# Antibody Fv against an Enterobacterales nucleotidyl transferase domain protein

The target is a polymerase nucleotidyl transferase domain-containing protein from Enterobacterales, possibly one domain of it: MKSLVLFGSKARHDSDAGSDIDLLGIYDGEKIKSIAHESVHLFLYPEETILEKMTSGDLFALHLKEESIPLYGEDLISDIFSKFEYKKKL

The starting antibody Fv, heavy chain (HC) then light chain (LC): VH: EVQLVESGGGLVQPGGSLRLSCAASGYTFSDYYIHWVRQAPGKGLEWIGGIRTKYGTIIFSPKFKGRFTISADTSKNTAYLQMNSLRAEDTAVYYCARDSIFFSLDYWGQGTLVTVSS VL: DIQMTQSPSSLSASVGDRVTITCRASSSDDLLLLHWYQQKPGKAPKLLIYSASILYSGVPSRFSGSRSGTDFTLTISSLQPEDFATYYCQQVSYSITFGQGTKVEIK

Here is the predicted structure of the unmutated complex.
């Protein structure tokens, strides 16, 4: 696991609206994985996949850039998020 | 509890303008997008755009950019959809909805009907 | 722009049937986000499933979602009377679009 962020309702300071804990991990694997246990959801993404979404201006990337709280590996998160670009023809 | 209430719908002539309101309660308004989604009679759902006031972000479907604008007043926990140069094909029920994770829309209002006819 | 083709447009089924609804993406994207909604006549849509397969809080466990390549599937394992509704998928990419809808009717 290279890095981990909190996002969703916990990142938005909204602990009273269906209070799932949503985590995104950047890892060395090749496939996207999601793991759910009780109220905790962990989404595992390859680094290059996240970077591709940042550079293409995908709304998934916008979502992460706006609200993620780094829990681990903040330098990598900051580097990846700095590459976000709005798509020229949006 | 989270609630969204649309208002401002009604009958309007072609070429006219109308502003819809979405009053939100039960959560921290600035932390979430409010989206506008419409549904013409007997048709499917069509996303218009959304606003999140915490960062001043407005996102739009390319189809509606230009004729419609989205704004909000955080002090009133209210989002607005300004619709200009209305046409018959803009006749629809207009919903507002709150986003959640990955732009899923977890709470919706009950909608307000806009009818554009002569 | 990614287009979603939802099928079938309508289906008839009996209480207790297994029902399967498909949305197909126009291009391959492993990160394509897709959500499922239920809408009853005169009512706003309700979120059922987000991120292809995660059940939204309070949604009955007979609903499930899966993905295989560009095909996203909503399954109702044993149809109940309250499940007769129209179902929509929602994709998230550069913009948000919905599938055309699938009307599930009583046989």

Everything said here about structures and outcomes is a model's prediction; nothing was measured in a laboratory. Residues are numbered sequentially along each chain, not by an antibody scheme. Each step is compared with the running best, the design that held the lead at that point.

## The site

The starting antibody was modelled over a target helix that includes Leu59, Phe60, His63, Glu66 and Glu67. HC Tyr33, Arg52, Tyr55 and Thr57 met the acidic end, at Glu66 and Glu67. HC Ile59 and Phe103 packed against Leu59, while HC Phe102 reached target Phe7, Phe43 and Phe60. To one side, HC Asp99 formed a salt bridge with the target's Arg12. The light chain covered the rest, with LC Leu33 on Phe60, LC Tyr94 on Lys87, and the backbone of LC Ser93 bonded to that of Leu59.

## CDR-H1, the CDR-H3 tip and the light-chain loops

Step 1 combined two edits, HC tyrosine 33 to serine (CDR-H1) and LC leucine 33 to arginine (CDR-L1). Predicted binding was far weaker, and the running best stayed. The tyrosine had packed on and hydrogen-bonded to target Glu66, and the leucine had packed on Phe60; neither replacement could be placed with confidence. A likely reason is that arginine's charge suited the greasy contact with Phe60 poorly, though the edits were not separated.

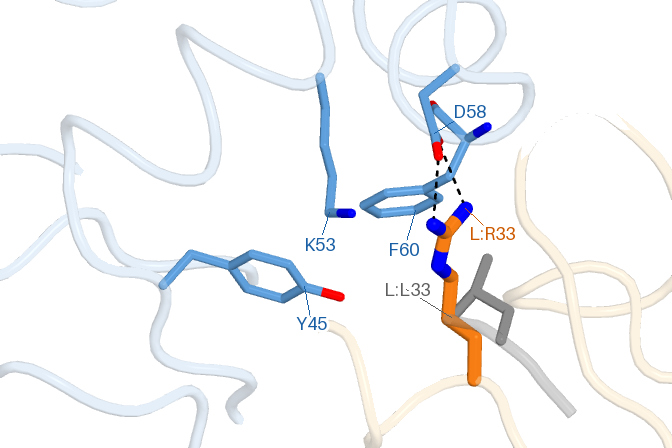
Close-up of LC leucine 33 to arginine, with the old side chain in gray, the new one in orange, and target Tyr45, Lys53, Asp58 and Phe60 in blue. Dashes in these pictures mark polar contacts in a single prediction; the text counts only contacts that most of the models share.

Step 2 paired HC tyrosine 32 to glutamate (CDR-H1) with LC serine 93 to histidine (CDR-L3). Together they made a better predicted binder, and both were carried forward. HC Tyr32 had packed on target Arg12 and Asp14 and hydrogen-bonded to Asp14; Glu32 instead formed a salt bridge with Arg12. HC Asp99 lost its own salt bridge to Arg12 as the pose shifted. LC His93 kept the backbone bond to Leu59. Opposite charge at Arg12 may have helped, but the pair shares the credit.

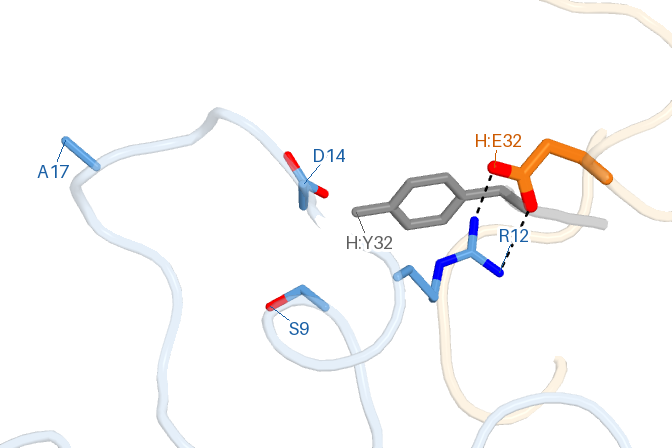
Close-up of HC tyrosine 32 to glutamate, with target Ser9, Arg12, Asp14 and Ala17.

Step 3 took HC isoleucine 101 to leucine (CDR-H3) and LC valine 92 to methionine (CDR-L3). The pair was predicted to diminish binding, so neither was kept. HC Leu101 still packed on target Gly8 and Ser9 and added Arg12, and LC Met92 still packed on Leu59. The edited positions therefore do not explain the result. Nearby, HC Ser100 lost its backbone hydrogen bond to Arg12, and HC Ile59 lost its contact with Leu59.

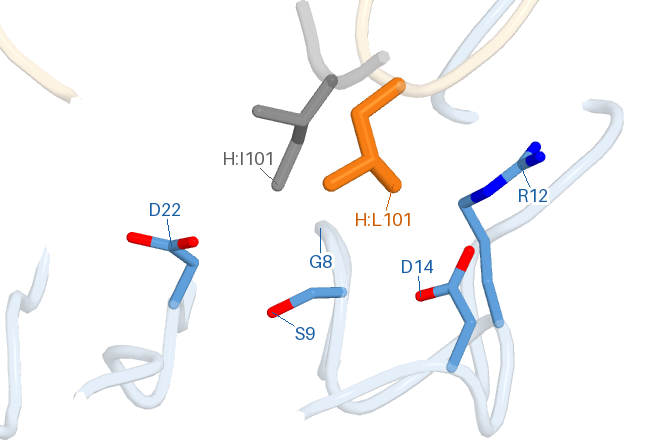
Close-up of HC isoleucine 101 to leucine, with target Gly8, Ser9, Arg12, Asp14 and Asp22.

Step 4 brought HC glutamate 32 to serine and LC tyrosine 94 to glycine (CDR-L3). Predicted affinity fell, and the running best was unchanged. HC Ser32 packed on Arg12 but had no charge with which to keep the salt bridge. LC Tyr94 had covered target Ser56, Asp58 and Lys87, whereas Gly94 made only marginal contact with Leu59. Loss of charge on one side and of a large side chain on the other probably both mattered, in unknown shares.

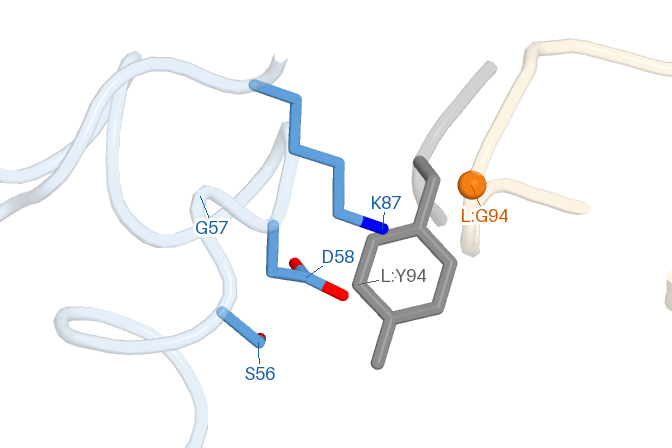
Close-up of LC tyrosine 94 to glycine, with target Ser56, Gly57, Asp58 and Lys87.

## CDR-L1, CDR-H2 and the helix surface

Step 5 was a single edit, LC leucine 31 to tryptophan (CDR-L1). Predicted binding was stronger, and the tryptophan was carried forward. The leucine had held no steady target contact in the running best. Trp31 packed on target Tyr45, Ile50, Lys53, Asp58, Phe60, Ala61 and Leu64, and hydrogen-bonded to Tyr45. Its large aromatic surface, set among mostly greasy neighbors, is the likely reason.

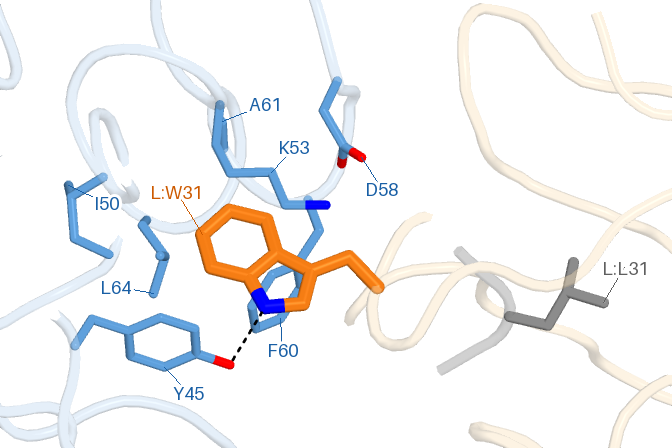
Close-up of LC leucine 31 to tryptophan, the old binder laid onto the new pose, with target Tyr45, Ile50, Lys53, Asp58, Phe60, Ala61 and Leu64.

Step 6 joined HC arginine 52 to lysine (CDR-H2) and LC histidine 93 to asparagine. The pair was predicted to be harmless, leaving affinity about the same, and was not adopted. HC Lys52 kept the salt bridges with target Glu66 and Glu67, and LC Asn93 kept the backbone bond to Leu59. Retaining the positive charge opposite two glutamates plausibly accounts for the small effect.

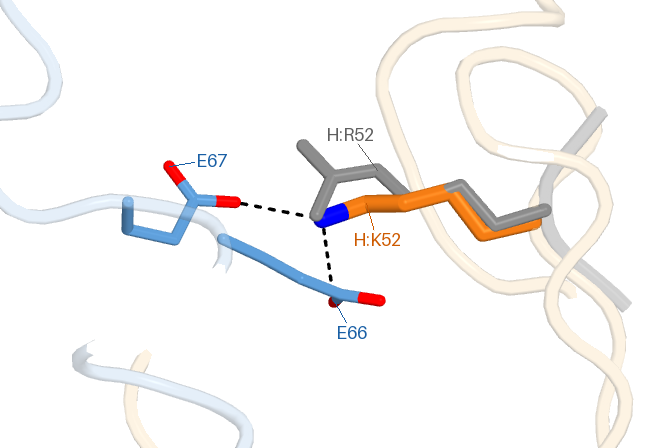
Close-up of HC arginine 52 to lysine, with target Glu66 and Glu67.

Step 7 changed HC isoleucine 59 to threonine (CDR-H2) and HC phenylalanine 102 to methionine (CDR-H3). The result was a poorer predicted binder, and the running best stood. HC Ile59 had packed on target Tyr86, while Thr59 packed on Leu59. HC Met102 kept Phe7 and Phe60, gained Phe43, and lost Gly8 and His63. Threonine's smaller, more polar side chain may have cost some greasy contact, but the pose also shifted and the edits were not tested apart.

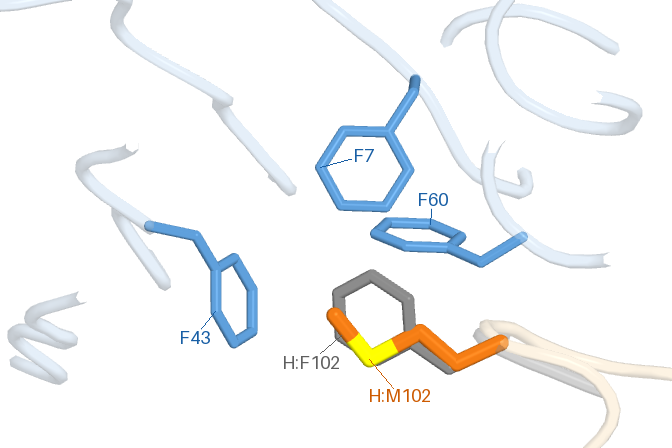
Close-up of HC phenylalanine 102 to methionine, the old binder laid onto the new pose, with target Phe7, Phe43 and Phe60.

Step 8 put together LC aspartate 29 to glycine (CDR-L1) and LC tyrosine 94 to phenylalanine. This was predicted to be harmful, and both edits were dropped. LC Asp29 had formed a salt bridge with target Lys53, despite sitting near the like-charged Asp58; Gly29 had no steady contact. LC Phe94 kept Ser56, Gly57, Asp58 and Lys87 but lost Leu90. The missing salt bridge is a reasonable suspect, not an isolated cause.

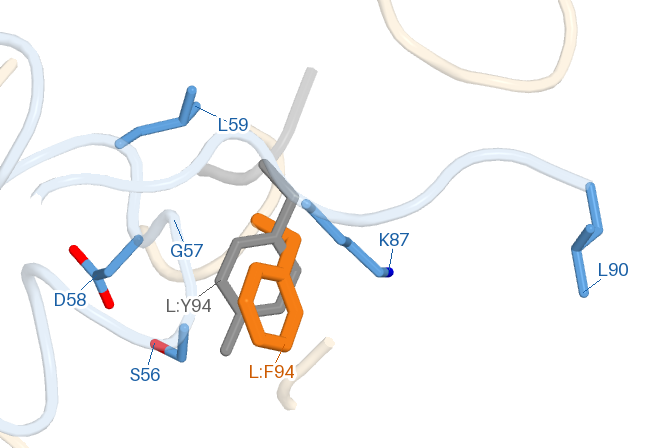
Close-up of LC tyrosine 94 to phenylalanine, with target Ser56, Gly57, Asp58, Leu59, Lys87 and Leu90.

## CDR-H3 and its neighbors

Step 9 edited HC tyrosine 33 to phenylalanine and HC isoleucine 101 to valine. Predicted binding was weaker, and the running best held. HC Tyr33 had packed on and hydrogen-bonded to target Glu66; Phe33 was left with only slight contact there and at Leu62 and His63. HC Val101 moved from Gly8, Ser9 and Arg12 to Phe7 and Asp22. Phenylalanine has no hydroxyl to replace the lost hydrogen bond, which may be part of the reason.

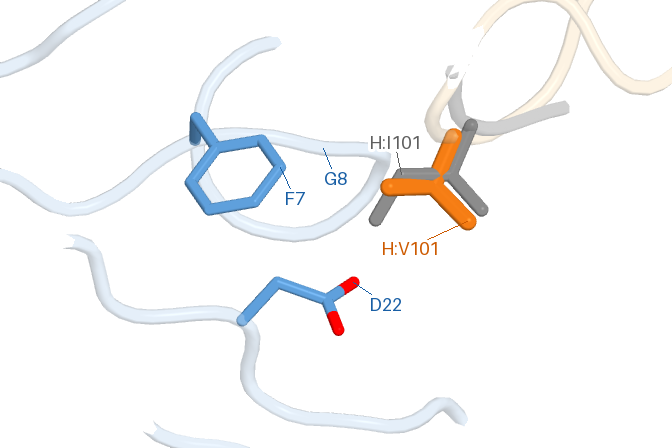
Close-up of HC isoleucine 101 to valine, the old binder laid onto the new pose, with target Phe7, Gly8 and Asp22.

Step 10 introduced HC isoleucine 59 to leucine and HC phenylalanine 103 to tyrosine (CDR-H3). Predicted affinity rose, and both edits joined the running best. HC Leu59 packed on target Tyr86 just as isoleucine had. HC Phe103 had packed on Leu59 and Leu62; Tyr103 packed on Leu59 and His63, and its side chain hydrogen-bonded to the backbone of both. Those added polar contacts may explain the gain, although the edits arrived together.

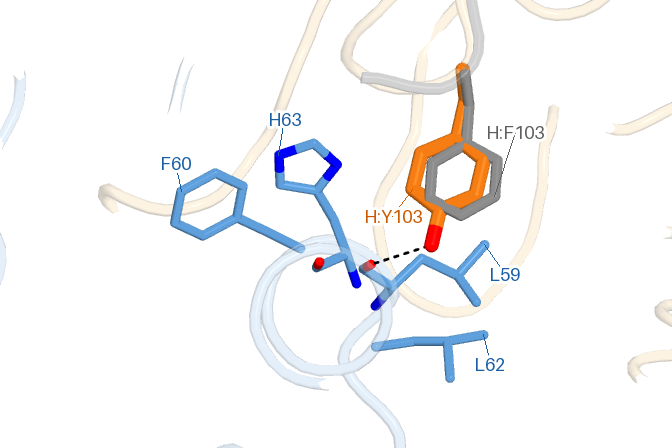
Close-up of HC phenylalanine 103 to tyrosine, with target Leu59, Phe60, Leu62 and His63.

Step 11 tried HC phenylalanine 102 to leucine with LC tyrosine 56 to aspartate (CDR-L2). Predicted binding was about the same, and the running best was left as it was. HC Leu102 still packed on target Phe60 and His63 but gave up Phe7 and Gly8. LC residue 56 had no steady target contact before or after. Leucine, also greasy, probably preserved enough of the packing.

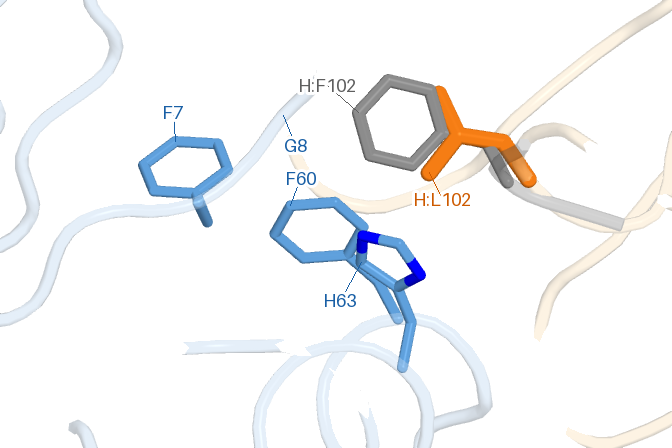
Close-up of HC phenylalanine 102 to leucine, with target Phe7, Gly8, Phe60 and His63.

## The charged side: Arg12, Glu66 and Glu67

Step 12 tested HC arginine 52 to histidine alone. It was predicted to be very harmful, and the arginine stayed. Arg52 had formed salt bridges with target Glu66 and Glu67, while His52 packed on Glu66 and hydrogen-bonded to Glu67. Histidine is mostly uncharged at neutral pH, so the likely loss was charge pairing. The pose shifted too, and HC Tyr55 lost its hydrogen bond to the backbone of Glu66.

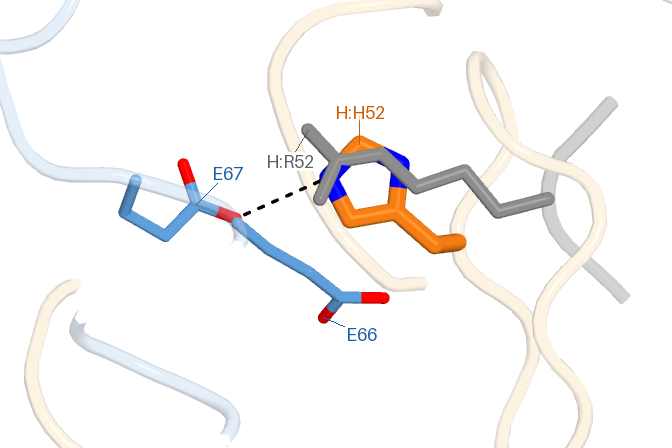
Close-up of HC arginine 52 to histidine, with target Glu66 and Glu67.

Step 13 returned HC glutamate 32 to tyrosine, again alone. Predicted affinity fell, and glutamate was retained. Tyr32 packed on target Arg12 but could not replace the salt bridge. HC Thr28 gained contacts with His13 and Asp14, evidently without making up the difference. The loss of charge opposite Arg12 is the simplest reading.

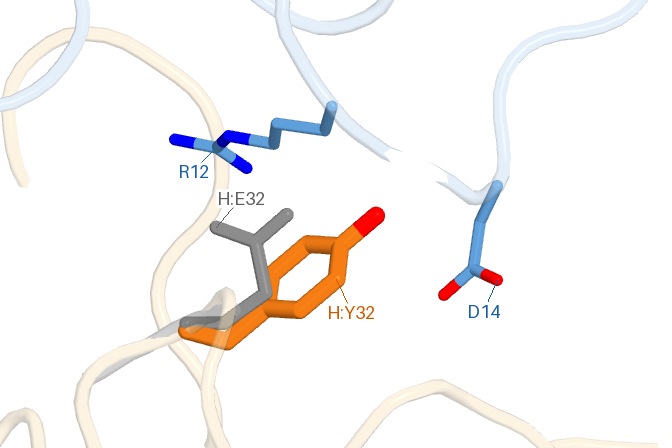
Close-up of HC glutamate 32 to tyrosine, the old binder laid onto the new pose, with target Arg12 and Asp14.

Step 14 made both of those edits at once, HC glutamate 32 to tyrosine and HC arginine 52 to histidine. The double edit was a poorer predicted binder, and the running best remained. Tyr32 packed on target Arg12 and Asp14 and hydrogen-bonded to Asp14; His52 packed on Glu66 and Glu67 and hydrogen-bonded to Glu67. Both positions had lost their salt bridges. The contacts do not show why the drop was smaller than with histidine alone.

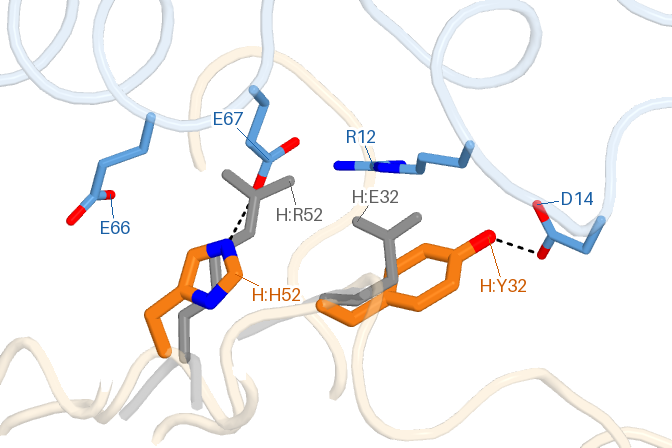
Close-up of HC arginine 52 to histidine and HC glutamate 32 to tyrosine, the old binder laid onto the new pose, with target Arg12, Asp14, Glu66 and Glu67.

Step 15 set HC glutamate 32 to aspartate beside HC isoleucine 101 to leucine. Neither gain nor loss was predicted, and the running best was not replaced. HC Asp32 kept the salt bridge with target Arg12, and Leu101 packed on Gly8, Ser9 and Arg12 as isoleucine had. Preserved charge and greasy packing fit the unchanged prediction.

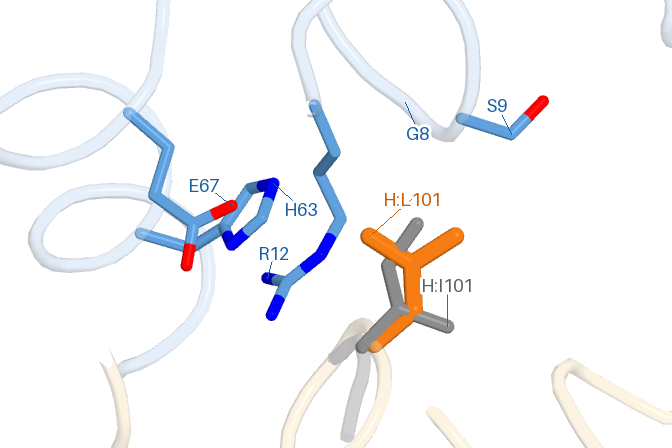
Close-up of HC isoleucine 101 to leucine, with target Gly8, Ser9, Arg12, His63 and Glu67.

## The final design

The overall best was the design from step 10, carrying HC Glu32, Leu59 and Tyr103 and LC Trp31 and His93. It was predicted to bind far more strongly than the start, with a confidently modelled interface: VH: EVQLVESGGGLVQPGGSLRLSCAASGYTFSDEYIHWVRQAPGKGLEWIGGIRTKYGTILFSPKFKGRFTISADTSKNTAYLQMNSLRAEDTAVYYCARDSIFYSLDYWGQGTLVTVSS VL: DIQMTQSPSSLSASVGDRVTITCRASSSDDWLLLHWYQQKPGKAPKLLIYSASILYSGVPSRFSGSRSGTDFTLTISSLQPEDFATYYCQQVHYSITFGQGTKVEIK

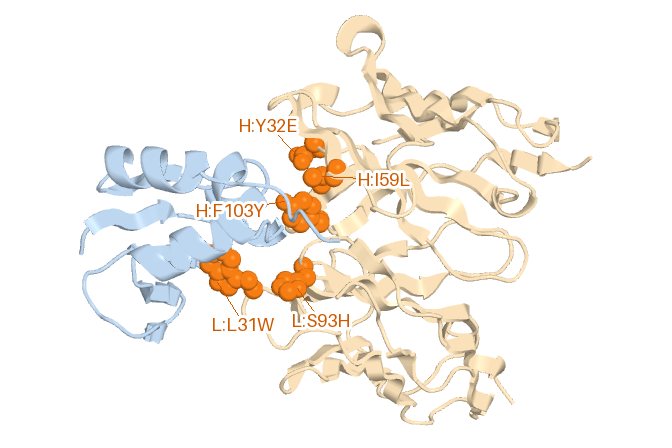
The whole final complex, with the target in pale blue, the binder in pale orange, and the side chains that differ from the start as orange spheres.

## What this target wants from a binder

The predictions favor matching charge first. HC position 52 should stay positive opposite Glu66 and Glu67: lysine was tolerated in a pair, while histidine alone was strongly unfavorable. HC position 32 favors an acid facing Arg12; tyrosine alone was worse, and aspartate looked acceptable in a pair. LC Asp29, facing Lys53, is probably worth keeping, though its removal was never tested alone.

The clearest single gain came from a large aromatic at LC position 31, where tryptophan filled the area around Tyr45, Ile50, Phe60 and Leu64. Tyrosine is favored at HC 33 for its bond to Glu66 and at HC 103 for its bonds to the helix backbone, both inferred from paired edits. HC 59 and 102 seem to want greasy side chains, and leucine served at each. LC 94 appears to favor a full tyrosine over phenylalanine or glycine, again with paired evidence.

HC 101 is less settled: leucine fared differently in two pairings, and valine appeared only in a losing pair. At LC 93, the backbone bond to Leu59 survived every side chain tried, so the value of histidine itself remains open. The predictions advise against losing charge at HC 32 or 52, and probably against placing a charge at LC 33, next to Phe60.